User: The target is an AraC family multidrug resistance transcriptional activator from Breznakia.

Target sequence: MPVQVKQFMVDWVKQHVASTPTLDEMAHAVGYSTYYCSRHFKELTGMTYKVYVSKCKLEAIASELIMTNETITVIAQRYGYASSDVLSRAFYKQYQKSPSAYRKQYMDIKGA

Starting nanobody, numbered sequentially: QVQLQESGGGLVQAGGSLRLSCAASGSVSSLQYIGWYRQAPGKEREQVAGILKYASTYYADSVKGRFTISRDNDTVYLQMNSLKPEDTAVYYCAALQLPPYPLAPPKFYWGQGTQVTVSS

Here is the predicted structure of the unmutated complex.
């Protein structure tokens, strides 16, 4: 797989993160088979497609926690989590903090 | 590191327009937010408008319908129309960097500021 196509896969996922794009959707966008994309995606990123999409969603959520006053429930709905509890468990696994604790820690990062 | 370079401030009469620009350079691929804050003399700094990379734009209530934020690659613009004397402030470009390593702390960057003065 060409280096430019590998980078396009990663960039495409990041651009579509809020929609929770499937592997089939990404493979269709880059013009390769699902199996071929899956293998090269894991080689490139060191993780499966599903894990990578979850990681990117949680990064987007972290930025919303810092920059907005939106509730955890609304954020969970926006990113396709079944509830704020489901989001909180996934977020804790990546950031070692609940969404509320993360927001509290960084809400003043913009300056005092 | 990220550098933010502002331009477009100045003096304008009430009802007039200005367009601010902010060029981001350096490690810009990890930026999750870029936007504009302002600070009038004796006031606290307030967010005017901002773009989250994967979410909708933000506007302060005081500027809705008059200001428009837009992005072209690594440059962000603030189109300010129907300017009022109360819009007089130093305008700062600001950006949030969220490192790819989850335990690394996020970083917030400020530009140097550009003066906007609206005379009556």
């Amino acid at each position: 797989m060409p280096v430019q196509v590998k980078q396009f896969m990663v960039d495409w996922v990041k651009q579509h993160v809020a929609s929770t794009p499937t592997l089939d959707e990404m493979a269709h966008a880059v013009g390769y088979s699902t199996y071929y994309c899956s293998r090269h995606f894991k080689e490139l990123t060191g993780m499966t497609y599903k894990v990578y999409v979850s990681k990117c969603k949680l990064e987007a959520i972290a930025s919303e926690l810092i920059m907005t006053n939106e509730t955890i429930t609304v954020i969970a709905q926006r990113y396709g989590y079944a509830s704020s509890d489901v989001l909180s468990r996934a977020f804790y696994k990546q950031y070692q903090k609940s969404p509320s604790a993360y927001r509290k820690q960084y809400m003043d990062i913009k300056g005092a | 590191q990220v550098q933010l370079q502002e331009s477009g401030g100045g003096l304008v009469q009430a009802g007039g327009s200005l367009r601010l620009s902010c060029a981001a350079s350096g490690s810009v691929s990890s930026l999750q937010y870029i936007g504009w804050y302002r600070q009038a003399p004796g006031k606290e700094r307030e967010q005017v408008a901002g773009i989250l990379k994967y979410a909708s734009t933000y506007y302060a209530d005081s500027v809705k319908g008059r200001f428009t934020i837009s992005r072209d690659n690594d440059t962000v613009y603030l189109q300010m129309n129907s300017l009022k004397p109360e819009d007089t402030a130093v305008y700062y470009c600001a950006a949030l960097q969220l490192p790819p390593y989850p335990l690394a702390p996020p970083k917030f960057y400020w530009g140097q500021g550009t003066q906007v003065t609206v005379s009556s």

Nothing here has been made or measured; all structures and binding outcomes are computed.

The first candidate is Ser56Val, at a CDR2 serine with no steady target contact. Would you call it a stronger or weaker predicted binder?

Expert: Neither; it is comparable, so the starting design stays as the reference. The valine only grazes the target's Glu64, Arg78 and Tyr79, perhaps too lightly to matter.

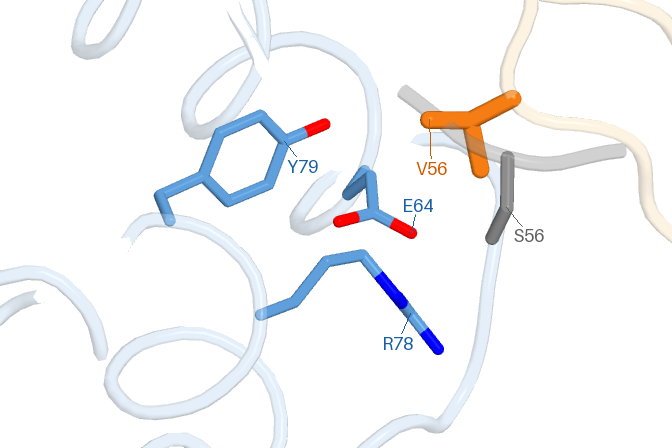
Ser56Val near Glu64, Arg78 and Tyr79, with the old binder overlaid on the new pose, the old side chain gray, the new one orange and target residues blue. The close-ups each come from a single predicted structure, whose polar contacts are dashed; the description keeps to bonds found in a majority of the models.

User: In Leu31Ile/Ser56Val/Phe108Val, the first two positions start without steady contacts, while CDR3's Phe108 rests on the target's Met67, Ile109 and Lys110. Is this predicted to be neutral for binding?

Expert: No, it's beneficial, and all three swaps enter the reference. Val108 keeps the same partners, Ile31 makes no steady contact, and Val56 touches only lightly. The binder's Tyr33 gains the target's Thr68, and framework Tyr37 hydrogen-bonds to the target's Met67 backbone. A smaller residue at 108 may let the framework settle closer, but no candidate isolates it.

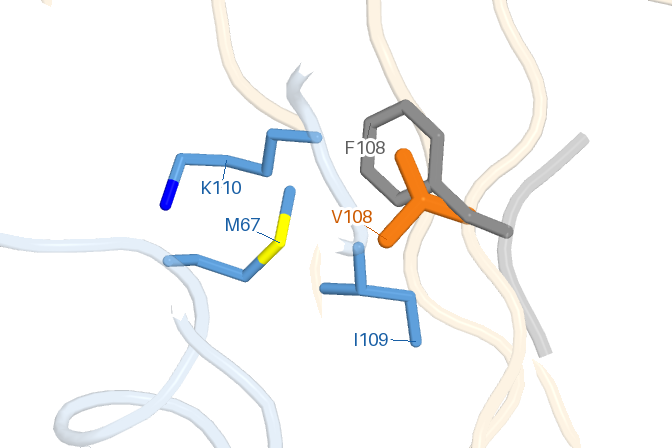
Phe108Val beside the target's Met67, Ile109 and Lys110.

User: Tyr101Asn replaces a CDR3 residue with no steady contact. Is predicted binding stronger or weaker?

Expert: Neither; about equal, so the reference stands. Asparagine also stays clear of the target, which probably explains the indifference.

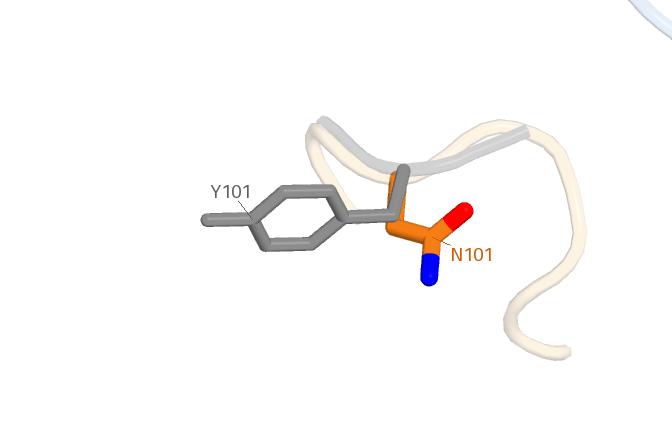
Tyr101Asn, with no target residue close enough to draw.

User: CDR2's Ala55 brushes the target's Gln15. What is the expected outcome of Ala55Tyr?

Expert: Probably unchanged binding, and the swap isn't kept. The ring lies against Gln15, but covering a flexible polar side chain may be worth little.

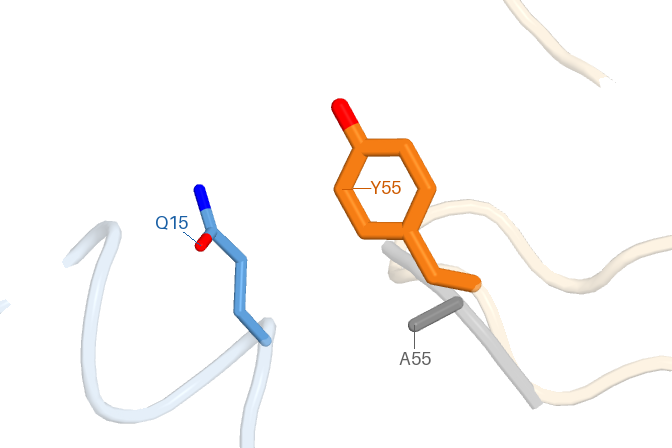
Ala55Tyr beside the target's Gln15.

User: CDR2's Leu52 contacts the target's Ala60. In CDR3, Pro100 grazes its Lys55 and Glu59, and Pro106 sits against its Ile66, Tyr106 and Ile109. Would Leu52Phe/Pro100Leu/Pro106Ile make a stronger or weaker predicted binder?

Expert: Much weaker, so it is dropped. Phe52 meets the target's Ser63, Glu64 and Thr68, Leu100 has no steady contact, and Ile106 keeps the proline's partners. Proline restricts the backbone, so removing two may loosen CDR3, though the swaps' effects can't be separated here.

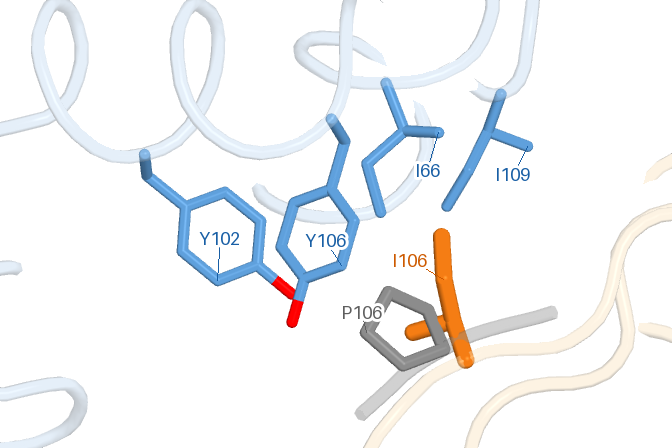
Pro106Ile among the target's Ile66, Tyr102, Tyr106 and Ile109.

User: In CDR2, Tyr54 touches the target's Lys14 and Gln15, and Tyr58 its Thr68 and Glu70. CDR3's Ala94 skims its Met67. Is Tyr54Lys/Tyr58His/Ala94Val neutral in the predictions?

Expert: Yes, neutral, and the reference stays. His58 adds hydrogen bonds to the target's Glu64 and Arg78, and Val94 presses against Met67. However, Lys54 makes no steady contact, and the binder's Tyr37 and Val108 lose Met67. Gains and losses may cancel.

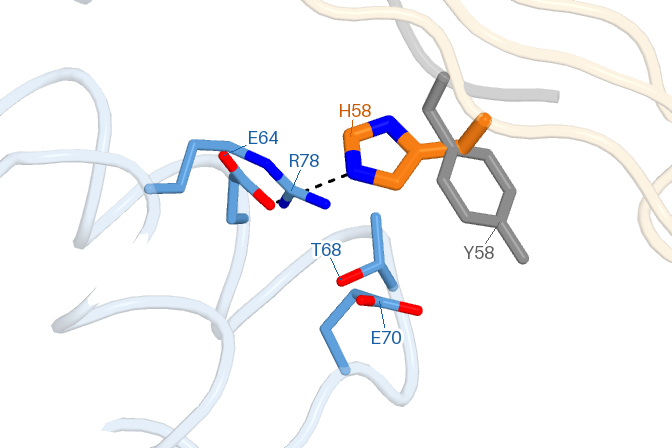
Tyr58His with the target's Glu64, Thr68, Glu70 and Arg78.

User: Leu52Phe/Ala55Ser/Ala94Pro changes the residue against the target's Ala60 and the alanines near its Gln15 and Met67. Is predicted binding stronger or weaker?

Expert: Neither; about equal, and nothing carries forward. Phe52 spreads across the target's Ser63, Glu64, Met67 and Thr68, while Ser55 and Pro94 make no steady contact. Phenylalanine is tolerated here, which suggests the proline swaps caused the earlier drop.

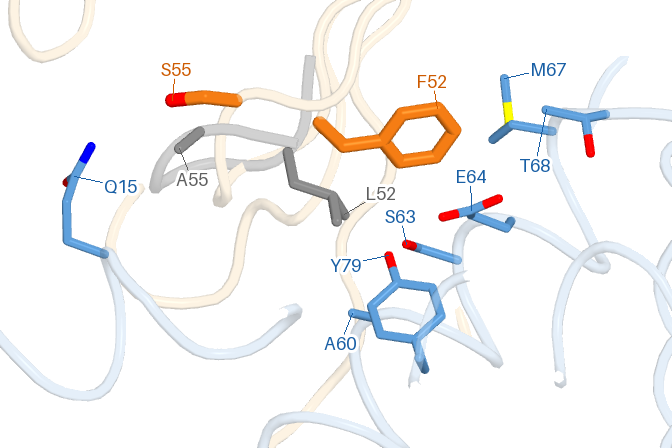
Leu52Phe and Ala55Ser near the target's Gln15, Ala60, Ser63, Glu64, Met67 and Thr68.

User: What is the expected outcome of Leu52Asn, again replacing the leucine against the target's Ala60?

Expert: Probably improved binding, and this becomes the reference. Asn52 hydrogen-bonds to the target's Tyr79. The binder's Val56 now rests on that same tyrosine, and its Tyr54 gains the target's Cys56. A small amide seems to suit this partly polar spot, offering a side-chain hydrogen bond that leucine and phenylalanine cannot.

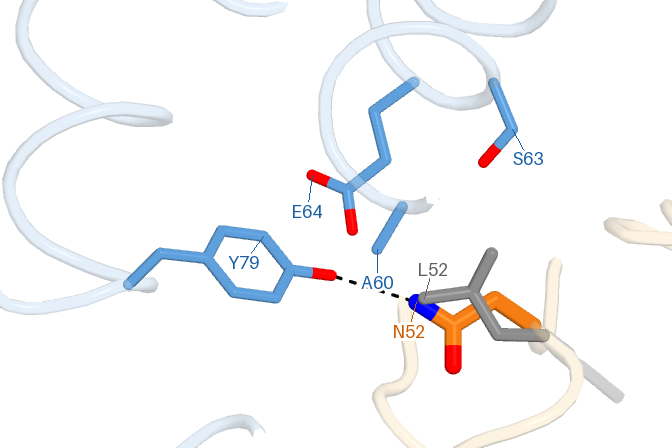
Leu52Asn with the target's Ala60, Ser63, Glu64 and Tyr79.

User: Pro106 lies against the target's Ile66, Tyr106 and Ile109. Would Pro106Arg give a stronger or weaker predicted binder?

Expert: Far weaker, so proline stays. Arginine hydrogen-bonds to the target's Tyr102 and keeps Ile66 and Tyr106, but loses Ile109. Framework Arg45 also loses its bond to the target's Lys110 backbone. A long, charged chain is probably a poor substitute for a rigid ring on this hydrophobic patch.

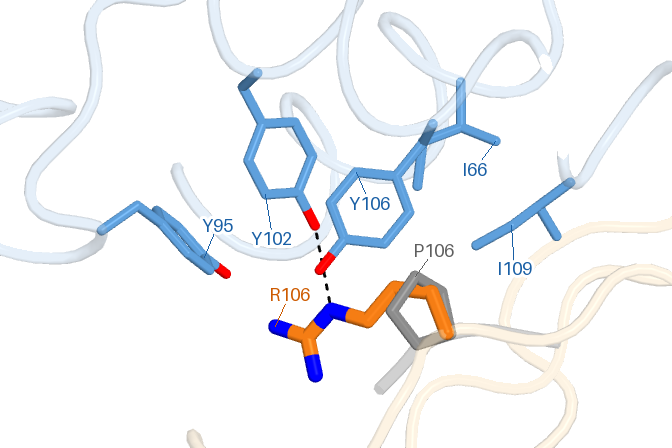
Pro106Arg among the target's Ile66, Tyr95, Tyr102, Tyr106 and Ile109.

User: CDR3's Lys107 just reaches the target's Ile109. Is Lys107Arg predicted to be neutral?

Expert: Yes, neutral, and it isn't adopted. Arginine keeps the charge and the same glancing contact, so little appears to change.

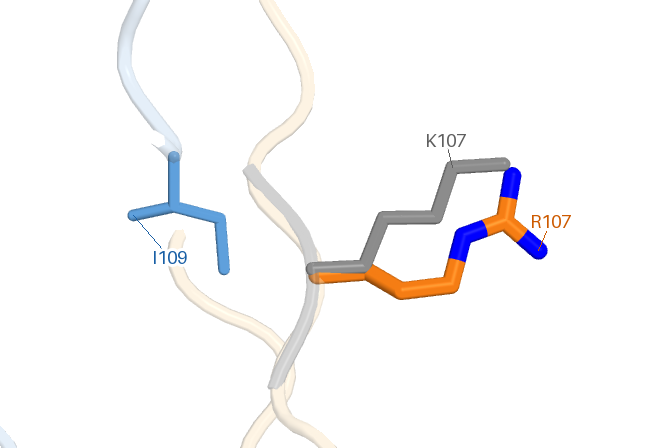
Lys107Arg beside the target's Ile109.

User: In CDR1, Gln32 brushes the target's Glu59 and Ser63, and Tyr33 covers its Ser63, Met67 and Thr68. Tyr101 has no steady partner. Is Gln32Thr/Tyr33Phe/Tyr101Leu predicted stronger or weaker?

Expert: Neither; about equal, leaving the reference in place. Phe33 keeps the same partners, suggesting the hydroxyl is dispensable. Thr32 hydrogen-bonds to the target's Ser63, Leu101 reaches its Gln94 and Tyr95, and the binder's Lys53 forms a salt bridge with its Glu59. The contacts don't explain why these additions bring no gain.

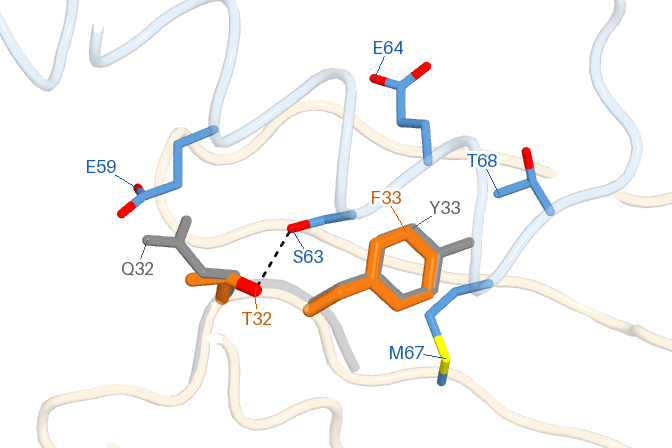
Tyr33Phe and Gln32Thr with the target's Glu59, Ser63, Glu64, Met67 and Thr68.

User: Val56 rests on the target's Arg78 and Tyr79, CDR3's Leu96 on its Ser63, Ile66 and Met67, and Tyr101 on nothing steady. What is expected from Val56Leu/Leu96Arg/Tyr101Arg?

Expert: Probably much diminished binding, so it is set aside. Leu56 trades the target's Arg78 for Ala18, and Arg101 stays out of contact. Arg96 hydrogen-bonds to the target's Ser63 and Tyr102, but brings a charge beside hydrophobic Ile66 and Met67. That is a plausible cause, though it isn't isolated.

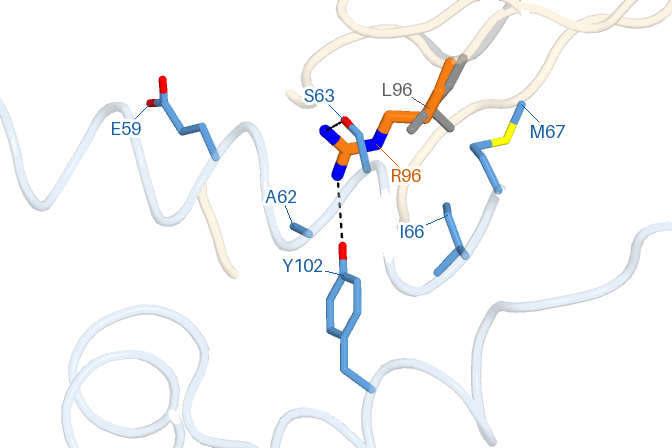
Leu96Arg with the target's Glu59, Ala62, Ser63, Ile66, Met67 and Tyr102.

User: Would Pro106Gln, at the proline against the target's Ile66, Tyr106 and Ile109, be a stronger or weaker predicted binder?

Expert: Much weaker, and it is discarded. Glutamine retains only a faint touch on Ile109, and the binder's Tyr37 and Arg45 lose the target's Lys110. Charge therefore isn't the whole problem at 106. Since the isoleucine candidate also falls, proline's shape and rigidity probably matter.

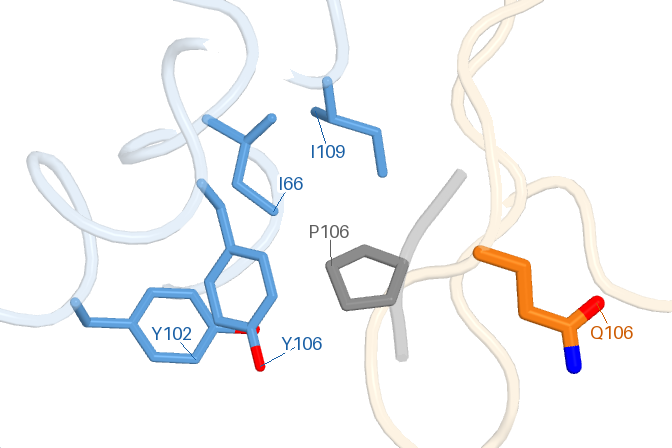
Pro106Gln near the target's Ile66, Tyr102, Tyr106 and Ile109.

User: Gln32 skims the target's Glu59 and Ser63. CDR3's Leu98 grazes those plus Ala62 and Tyr102, and Tyr101 has no steady contact. Is Gln32Lys/Leu98Ile/Tyr101His predicted to be neutral?

Expert: Yes, neutral, so the reference holds. Lys32 only brushes the target's Ser63, Ile98 only its Tyr102, and His101 stays clear. These marginal positions apparently have little to lose.

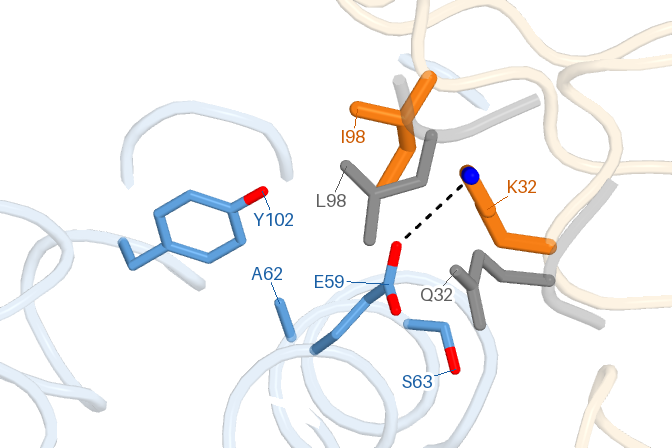
Leu98Ile and Gln32Lys near the target's Glu59, Ala62, Ser63 and Tyr102.

User: Tyr54 now lies against the target's Lys14, Val17, Cys56 and Ala60. Leu96 contacts its Ser63, Ile66 and Met67, and CDR3's Pro105 grazes its Tyr106. Is Tyr54His/Leu96Glu/Pro105Leu predicted stronger or weaker?

Expert: Far weaker, and it isn't kept. The modelled complex is too uncertain to read contacts from. Burying glutamate against Ile66 and Met67 could be costly, but the other swaps may contribute.

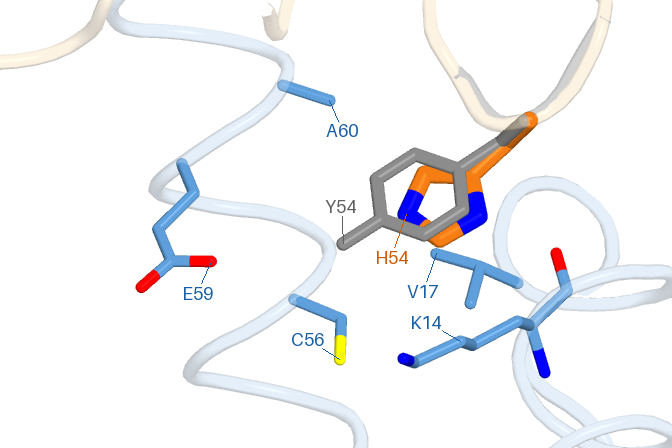
Tyr54His overlaid on the earlier design's pose, with the target's Lys14, Val17, Cys56, Glu59 and Ala60.

User: What is the expected outcome of Leu96Thr alone, at the leucine against the target's Ser63, Ile66 and Met67?

Expert: Probably diminished binding, so leucine stays. Threonine keeps Ser63 and Ile66 but loses Met67, and the binder's Tyr37 and Arg45 let go of the target's Lys110. Together with the arginine and glutamate candidates, this suggests the site needs a nonpolar side chain with leucine's reach.

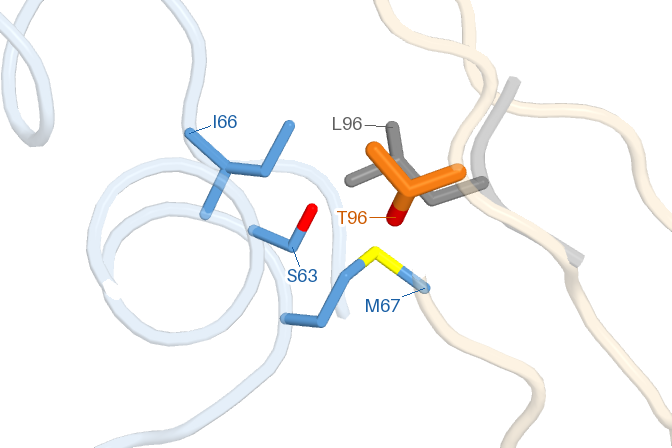
Leu96Thr with the target's Ser63, Ile66 and Met67.

User: Pro105 lightly touches the target's Tyr106. Would Pro105Ala make a stronger or weaker predicted binder?

Expert: Neither; it is comparable, and the reference is unchanged. Alanine keeps that light touch, so this proline seems less important than its neighbor at 106.

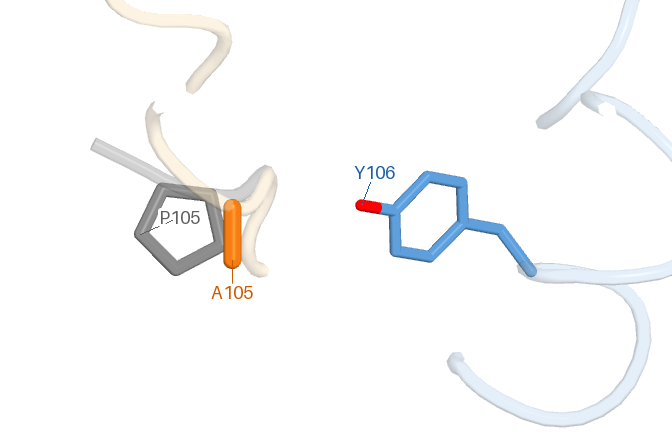
Pro105Ala beside the target's Tyr106.

User: Tyr33 covers the target's Ser63, Met67 and Thr68, Tyr54 its Lys14, Val17, Cys56 and Ala60, and Tyr101 nothing steady. Is Tyr33Ala/Tyr54His/Tyr101Phe predicted to be neutral?

Expert: No, it's strongly detrimental, and it is dropped. Ala33 only skims the target's Ser63 and Met67. His54 hydrogen-bonds to its Lys14 backbone but loses Cys56 and Ala60, while Phe101 reaches its Lys55. Losing the ring at 33 may matter most, since an earlier reference tolerates lysine at 54, but both His54 candidates fall sharply and neither swap is isolated.

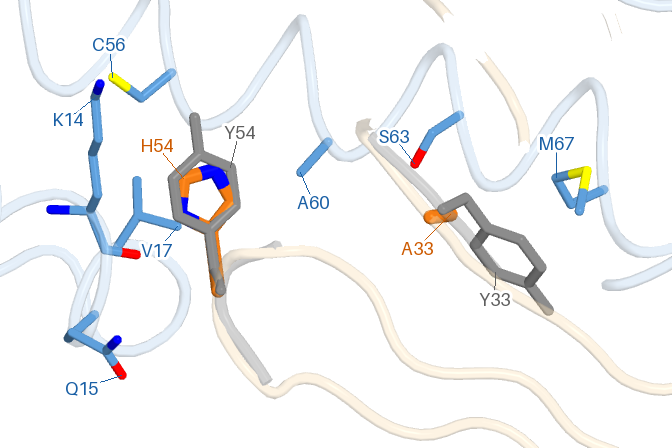
Tyr54His and Tyr33Ala with the target's Lys14, Val17, Cys56, Ala60, Ser63 and Met67.

User: Which design is best overall, and what does this target want?

Expert: The best carries Leu31Ile/Leu52Asn/Ser56Val/Phe108Val. It is predicted to bind far better than the start, with a confidently modelled interface.

Final sequence: QVQLQESGGGLVQAGGSLRLSCAASGSVSSIQYIGWYRQAPGKEREQVAGINKYAVTYYADSVKGRFTISRDNDTVYLQMNSLKPEDTAVYYCAALQLPPYPLAPPKVYWGQGTQVTVSS

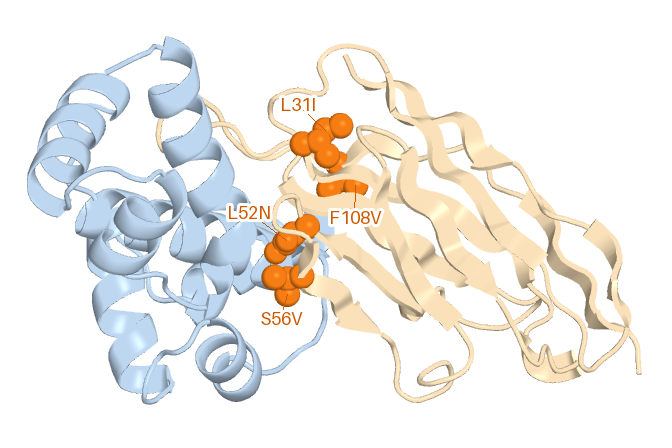
The final complex, with the target pale blue, the binder pale orange and side chains that differ from the start as orange spheres.

The predictions favor nonpolar cover for the target's Ile66, Met67, Tyr106 and Ile109. The clearest needs are leucine at binder position 96 and proline at 106, probably supported by an aromatic ring at 33 and valine at 108. In CDR2, they favor Asn52 bonding to the target's Tyr79, with Val56 alongside and, less certainly, Tyr54 against the target's Val17, Cys56 and Ala60. Framework Tyr37, Arg45, Gln47 and Trp110 add hydrogen bonds to the target's backbone at Met67, Lys110 and Gly111.

Binder positions 32, 55, 98, 101, 105 and 107 tolerate some change without predicted gain. The predictions argue against replacing Pro106, making 96 polar or charged, or shrinking 33 and 54 together. Extra hydrogen bonds don't appear to repay disturbing the hydrophobic center.